Biochemist: The target is the ribonuclease P protein component from a Flavobacteriales bacterium: MFSFHKQERLNNKKRINKLFRSGKFFSQEPFQIYWLETKQEKNIIELLVSVPKKNIKFAVNRNIIKRMVKEAYRLNKKALQEQVNREKKSFSVAIIYMNNKIPSYLYVEKKIKLILERFTTII

The starting nanobody is: QVQLQESGGGLVQAGGSLRLSCKASGILLSLYETTWYRQAPGKERELVALIDTKGDAGTVDSVKGRFTISRDNVQNTVYLEMNNLKPEDTAVYYCNAKNEARDEDYWGQGTQVTVSS

Modelled complex:
């Protein structure tokens, strides 16, 4: 069962600020990804999904996109989480949606899989 | 104890309509972001429609113009009005109520919708 638990949410303001200030980044259209290794007792990935207002005007539509990304992550995170556990590392990650249209779930899942595969190779 | 109960599913011919209900007890749906999901046999669960705490509603593109989500705060019920149904809409439909700030995430048991060609 692939779950997205409370402890996987990046919601600490100081850690979020550090991620954007000091984190590494790459692009996988339609997303931009920031990531930073963190020092935590748990071997965990904390995830923030952001959909900027300038791209998607209405909050309900931003939440639809956020839900799609979180679901794609939840269903495809197994290999990455196992690697993080084996290597005893922790990360903060932000996935930012850069397009101005509501995507299909299949498109989102395809791109999230590519993002997670790339993470597996760079961490 | 929180309970979400879906109802209104059934068998309908293509082009027909159904209205699903998600009635809540133990919470006020006006304080939750409420979402309809569906899951077809052998497929992953997918988001269909969302209504936020302000009452603003949206749908995924595949059902845009055919499905409408709404909330009745007096009845404490969220609806999914489904029109011009197609065989590909056949699935179990689930109601989800979420309050992220309180770390609350509730699911109903689902209601079957079957659309015959």
């Amino acid at each position: 069962m692939f779950s997205f638990h409370k402890q996987e949410r990046l919601n600490n303001k100081k850690r979020i600020n550090k991620l954007f200030r000091s984190g590494k980044f790459f692009s996988q259209e339609p997303f931009q990804i920031y990531w930073l290794e963190t020092k935590q007792e748990k071997n965990i990935i904390e995830l923030l999904v952001s959909v900027p207002k300038k791209n998607i005007k209405f909050a309900v539509n931003r939440n639809i996109i956020k839900r799609m990304v979180k679901e794609a992550y939840r269903l495809n995170k197994k290999a990455l989480q196992e690697q993080v556990n084996r290597e005893k590392k922790s990360f903060s990650v932000a996935i930012i949606y850069m397009n101005n249209k509501i995507p299909s779930y299949l498109y989102v899942e395809k791109k999230i899989k590519l993002i997670l595969e790339r993470f597996t190779t760079i961490i | 104890q929180v309970q979400l109960q879906e109802s209104g599913g059934g068998l309908v011919q293509a082009g027909g309509s159904l209205r699903l209900s998600c009635k809540a007890s133990g919470i006020l749906l006006s304080l939750y972001e409420t979402t309809w999901y569906r899951q077809a046999p052998g497929k992953e669960r997918e988001l269909v429609a969302l209504i936020d705490t302000k009452g603003d509603a949206g749908t995924v593109d595949s059902v845009k113009g055919r499905f409408t989500i709404s909330r009745d705060n007096v009845q404490n019920t969220v609806y999914l009005e489904m029109n011009n149904l197609k065989p590909e809409d056949t699935a179990v439909y689930y109601c989800n109520a979420k309050n992220e700030a309180r770390d609350e995430d509730y699911w109903g048991q689902g209601t079957q919708v079957t659309v015959s060609s």

Structural biologist: Nothing here comes from an assay; the structures and the effects on binding are all a model's predictions.

Biochemist: Numbering sequentially along each chain, what does the nanobody mutation L50D do?

Structural biologist: It is predicted to be strongly deleterious. In the parent, CDR2's L50 rests against the target's helical residues V60, N63, I64 and R67. The mutant has no reliable bound structure, but I infer that a charge is poorly tolerated on this partly hydrophobic patch.

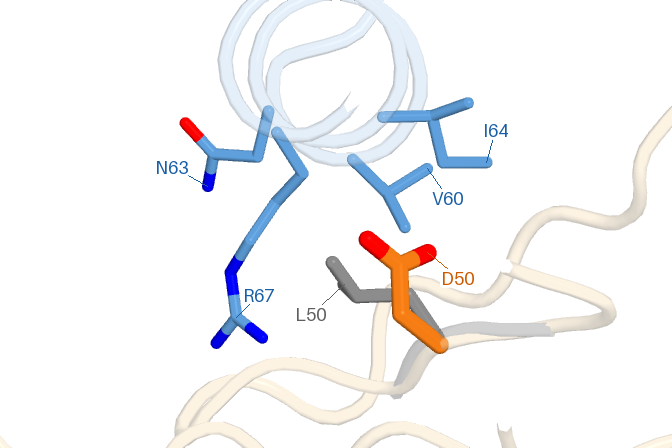
L50D overlaid on the parent's pose near target V60, N63, I64 and R67, with the old side chain gray, the new one orange and target residues blue. Each close-up shows one of several predicted models, with close polar atoms joined by dashes; a bond that most other predictions lack is treated as absent in the text.

Biochemist: And L50V?

Structural biologist: Predicted affinity falls sharply, and the binding mode is again uncertain. Valine is hydrophobic but shorter, so it may not span the patch that leucine covers.

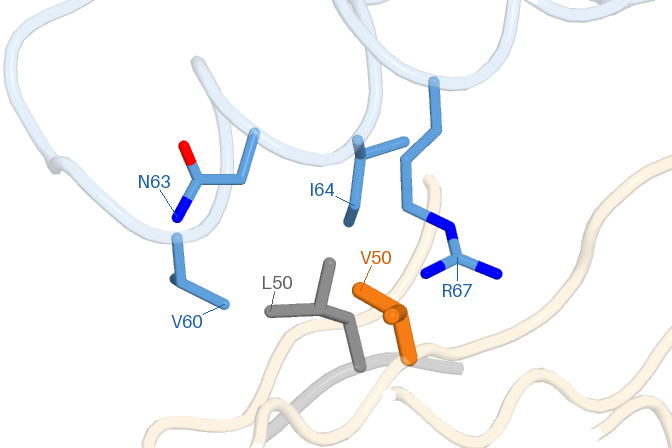
L50V with target V60, N63, I64 and R67.

Biochemist: What about D56E with G58K, both in CDR2?

Structural biologist: The pair is predicted to weaken binding greatly. D56 leans on target V60, while G58 grazes target V60, N61 and I64. Longer side chains might crowd that surface, but the mutant cannot be placed reliably, and neither mutation is isolated.

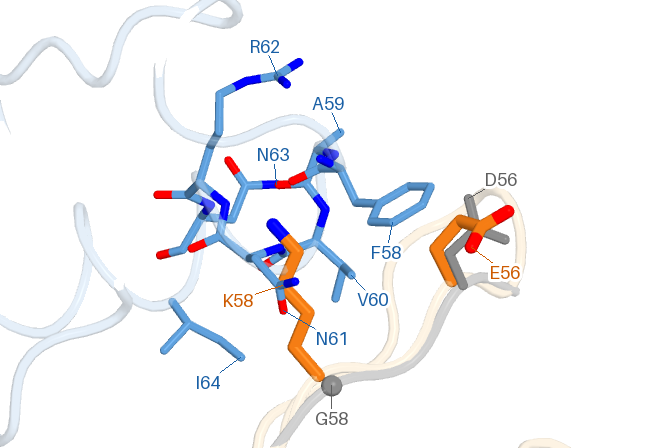
D56E and G58K overlaid on the parent's pose, beside target residues F58 through I64.

Biochemist: How does G58L fare alone?

Structural biologist: It is predicted to be highly deleterious, leaving no trustworthy complex. Leucine suits target V60 and I64 chemically, so the likelier problem is too little room where glycine sits.

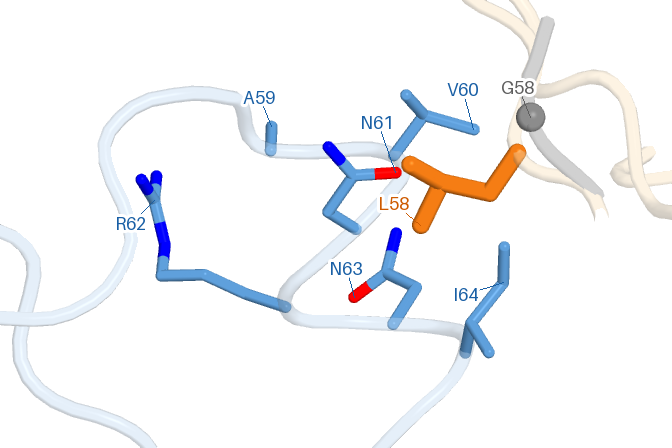
G58L overlaid on the parent's pose, beside target residues A59 through I64.

Biochemist: What does D52Y do?

Structural biologist: Predicted affinity drops steeply. D52, in CDR2, only brushes target V60, and the tyrosine's contacts are uncertain. So marginal a contact does not explain the loss.

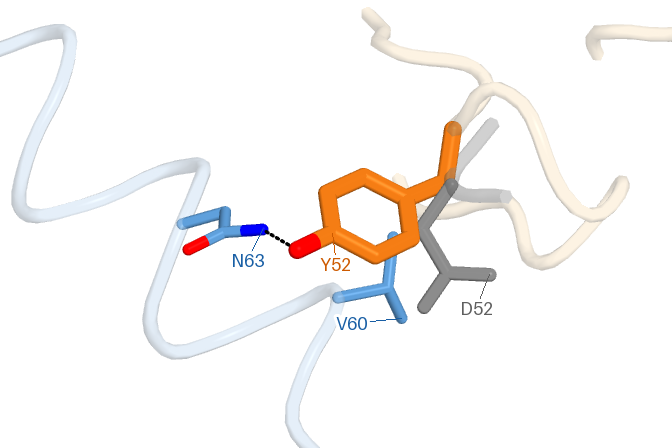
D52Y with target V60 and N63.

Biochemist: And L50F together with E100K?

Structural biologist: That mutant is predicted to bind far more weakly. Phenylalanine may overfill leucine's place on the target helix, while the charge reversal in CDR3 would forfeit E100's salt bridge to target K70. Either could be responsible, and there is no dependable structure to consult.

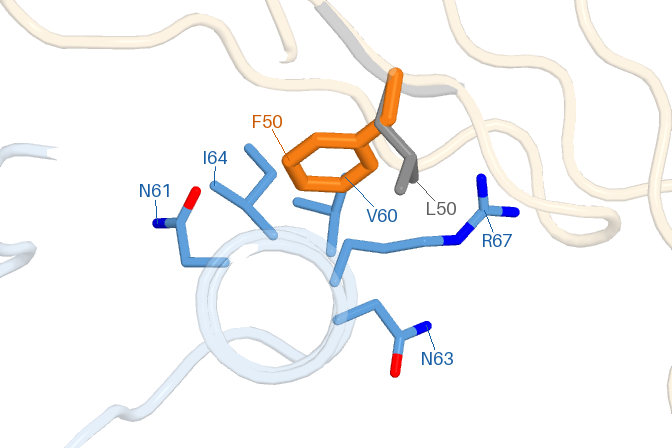
L50F overlaid on the parent's pose near target V60, N63, I64 and R67.

Biochemist: What happens with G58A and K98V?

Structural biologist: Together they are predicted to be roughly neutral, so the parent stays. A58 packs against target V60 and I64, which glycine hardly reaches. In CDR3, V98 keeps lysine's contact with target R67 without the like charge. However, binder E33 stops packing against target N63, and binder E44 leaves target L75 and approaches the similarly charged target E109. Gains and losses may cancel.

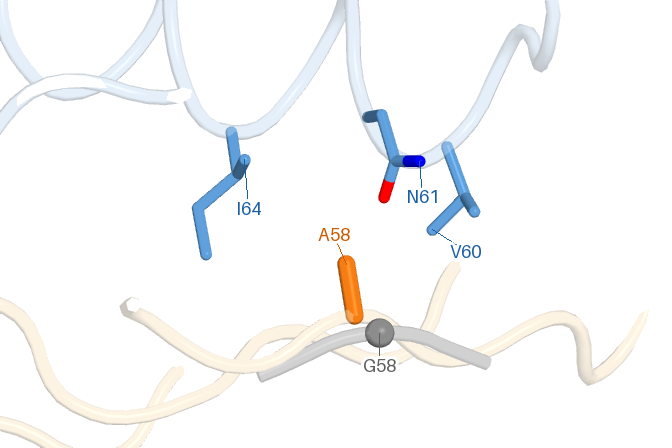
G58A with target V60, N61 and I64.

Biochemist: How about T35M with D52E?

Structural biologist: Predicted affinity falls a long way, with no clear binding mode. T35, in CDR1, hydrogen-bonds to target R67, and methionine lacks its hydroxyl. D52E lengthens the acid beside target V60. Their effects cannot be separated.

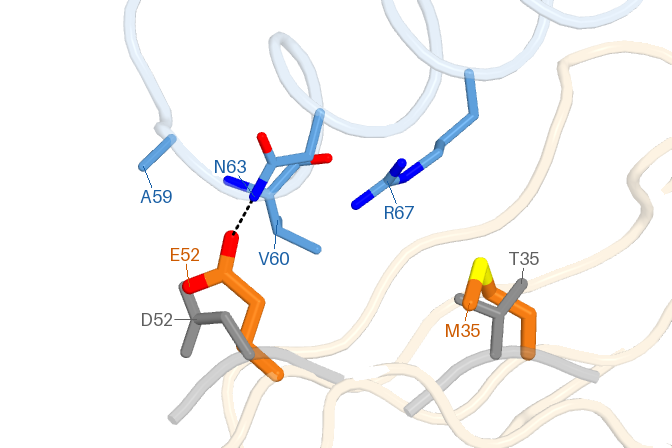
T35M and D52E with target A59, V60, N63 and R67.

Biochemist: And E33L with D52W?

Structural biologist: This combination is predicted to be severely deleterious. CDR1's E33 forms a salt bridge with target R67 and a hydrogen bond with target N63, and leucine's side chain can make neither. Tryptophan adds bulk near target V60. Both are plausible causes, though the mutant's contacts are unresolved.

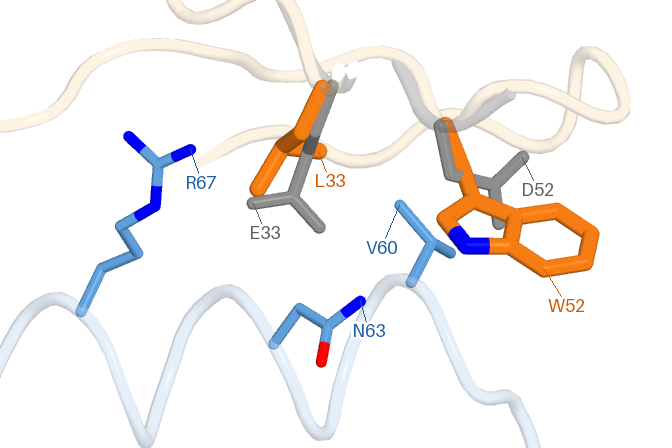
E33L and D52W overlaid on the parent's pose near target V60, N63 and R67.

Biochemist: What does K98P do?

Structural biologist: It is predicted to weaken binding. Proline removes the positive charge lying against target R67, yet no convincing complex emerges. Its ring restricts the backbone and eliminates an amide hydrogen, which may distort CDR3.

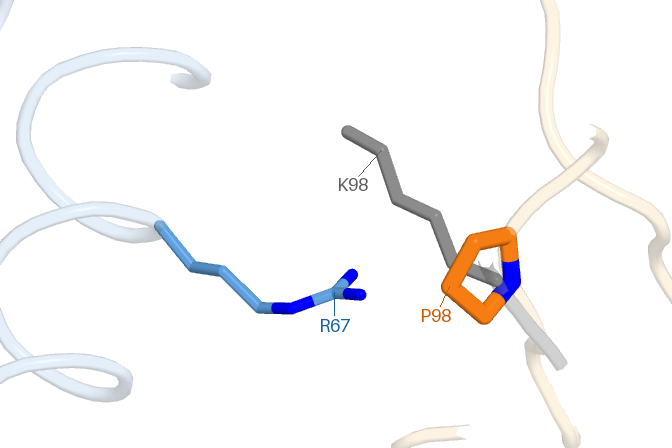
K98P with target R67.

Biochemist: And D52G?

Structural biologist: Predicted affinity plunges, and the docking becomes uncertain. Losing a glancing contact with target V60 hardly accounts for that. Since larger and smaller replacements both fare badly, aspartate may help shape CDR2.

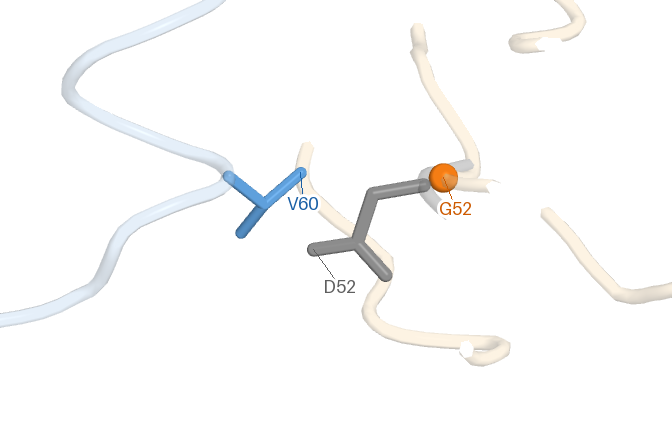
D52G with target V60.

Biochemist: What about A57L plus N96P?

Structural biologist: They are predicted to weaken binding drastically. CDR2's A57 skims target V60, and CDR3's N96 hydrogen-bonds to target R67. Proline would lose that bond and might strain the backbone, while leucine might crowd CDR2, but no reliable structure distinguishes these possibilities.

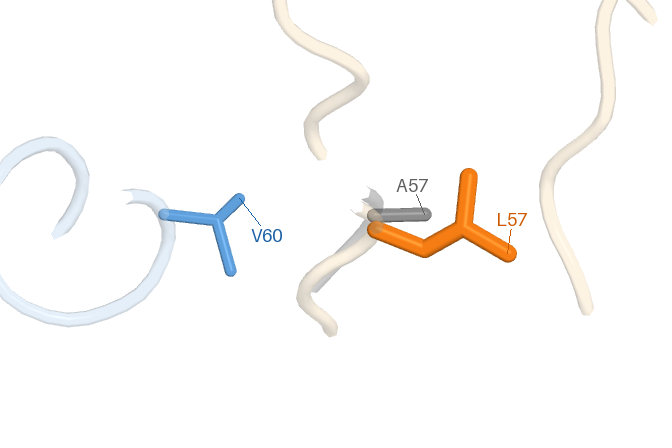
A57L with target V60.

Biochemist: How does D56N come out?

Structural biologist: It is predicted to be strongly deleterious, with no well-defined complex. Asparagine is about the same size as aspartate, so the packing against target V60 offers no explanation. Together with the earlier D56E pair, this tentatively suggests that both charge and length matter.

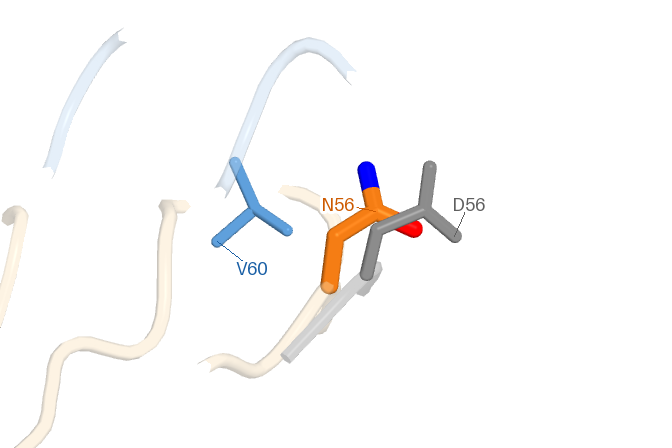
D56N with target V60.

Biochemist: And T35I with G58I?

Structural biologist: Predicted affinity is far lower, and the mutant's placement is unclear. I35 cannot supply threonine's hydrogen bond to target R67, and I58 may be too bulky beside target V60 and I64. The starting nanobody remains the parent.

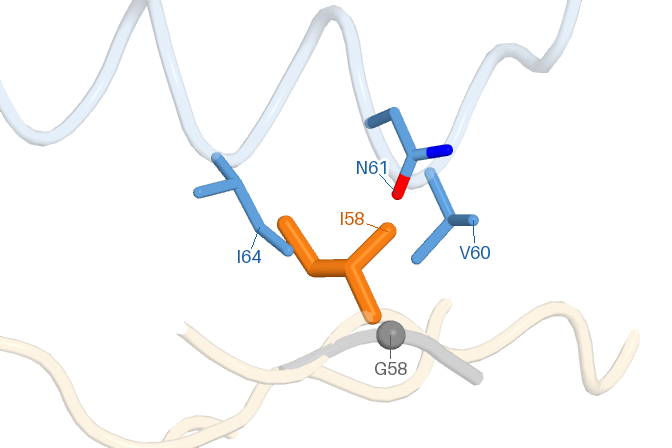
G58I overlaid on the parent's pose near target V60, N61 and I64.

Biochemist: What happens with A57G and D103E?

Structural biologist: The pair is predicted to be beneficial, and this mutant becomes the parent. G57, like alanine, scarcely meets target V60. In CDR3, E103 still lies against target K6 but loses aspartate's salt bridge to target R9. Binder D61, in the framework, gains hydrogen bonding to the backbone of target I102, while binder E44 moves from target L75 toward target E109. A small repositioning may help, but the contacts give no clear explanation, and neither mutation alone can take credit.

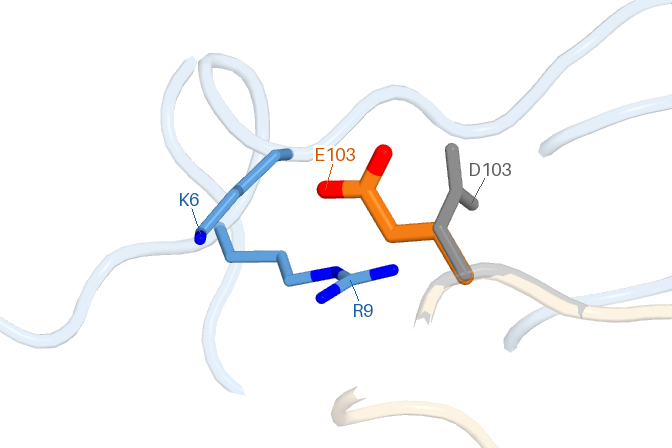
D103E near target K6 and R9, with the previous parent overlaid on the new pose.

Biochemist: How about E33V with K98H?

Structural biologist: Predicted affinity falls heavily, so neither is kept. Valine cannot reproduce E33's bonds to target N63 and R67, and histidine changes the side chain resting on that arginine. Losing the acid is a plausible cause, but it is not isolated, and the mutant's interface is uncertain.

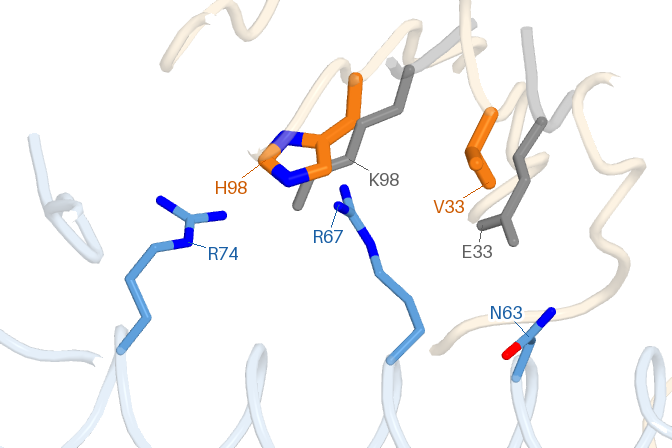
E33V and K98H with target N63, R67 and R74.

Biochemist: And G58A alone on this parent?

Structural biologist: It is predicted to strengthen binding and is carried forward. The added methyl turns a fleeting touch into packing against target V60 and I64. Elsewhere, binder Y37 now meets target E71, binder D52 meets target V60, and the binder's own V60 meets target I64, although binder D61 loses its hold on target I102. Alanine seems to fill a gap too small for leucine, isoleucine or lysine. Its earlier neutral showing involves K98V and a different parent, either of which could mask the benefit.

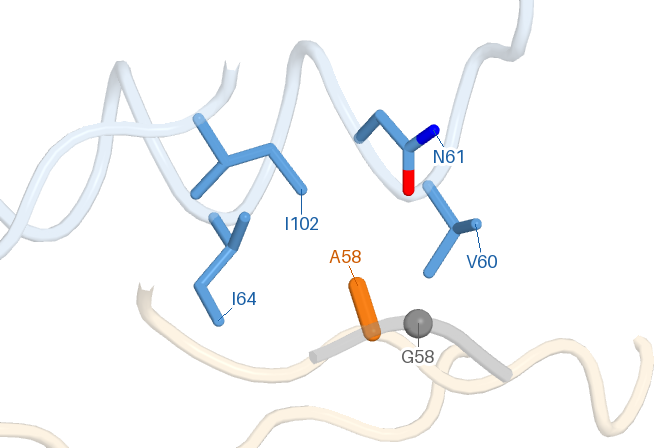
G58A with target V60, N61, I64 and I102.

Biochemist: What do N96R and K98L do together?

Structural biologist: Predicted affinity rises greatly, and both are kept. R96 trades asparagine's hydrogen bond to target R67 for a salt bridge with target E71, which binder R45 relinquishes. L98 packs against target R67 without lysine's repulsion. Binder E100 gains a salt bridge to that arginine and a backbone hydrogen bond to target R9. R96 does bring its own positive charge near target R67, but the charges appear better paired overall. The credit belongs to the two mutations jointly.

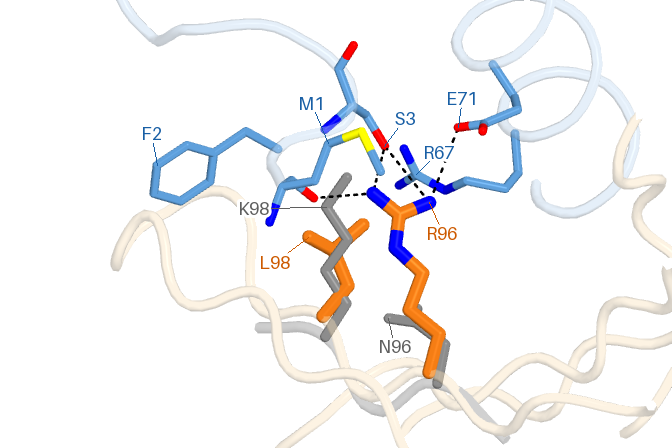
N96R and K98L with target M1, F2, S3, R67 and E71.

Biochemist: Which design is best overall?

Structural biologist: That mutant, carrying A57G, G58A, N96R, K98L and D103E. Its interface is confidently modelled, and its predicted affinity is far above the starting nanobody's. Its sequence is: QVQLQESGGGLVQAGGSLRLSCKASGILLSLYETTWYRQAPGKERELVALIDTKGDGATVDSVKGRFTISRDNVQNTVYLEMNNLKPEDTAVYYCRALNEAREEDYWGQGTQVTVSS

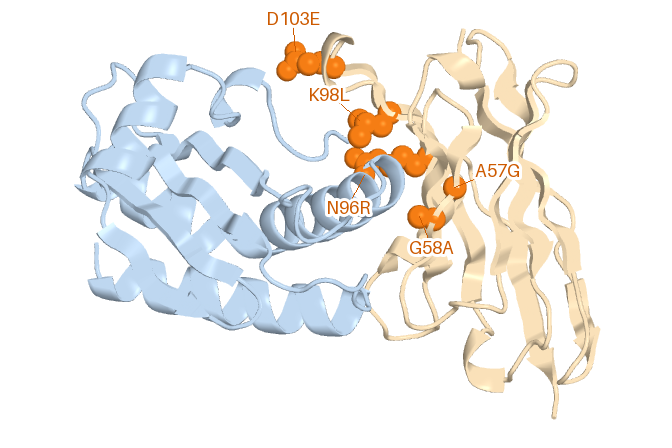
The final complex, with the target pale blue, the binder pale orange and side chains that differ from the start as orange spheres.

Biochemist: So what does this target want from a binder?

Structural biologist: The predictions favor closely fitted hydrophobic contact over target V60, I64 and M68. The binder supplies it with leucine at 50, a small alanine at 58, and framework L47 and V60, with aspartates retained at 52 and 56 alongside.

They also favor surrounding target R67 with acids and nonpolar packing. Binder E33 and E100 form salt bridges to it, with E100 also reaching target K70. Binder L98 lies against the arginine, favored in combination with R96, which pairs with target E71. At the edges, binder D61 bonds to the backbone of target P103, and binder E103, which arrives with G57, contacts target F2 and K6.

The predictions argue against charge or a shorter side chain at binder position 50, bulk at 58, replacing D52 or D56, and proline at 98. Losing E33, T35 or E100, or placing proline at 96, also looks unfavorable, though that evidence comes only from double mutants.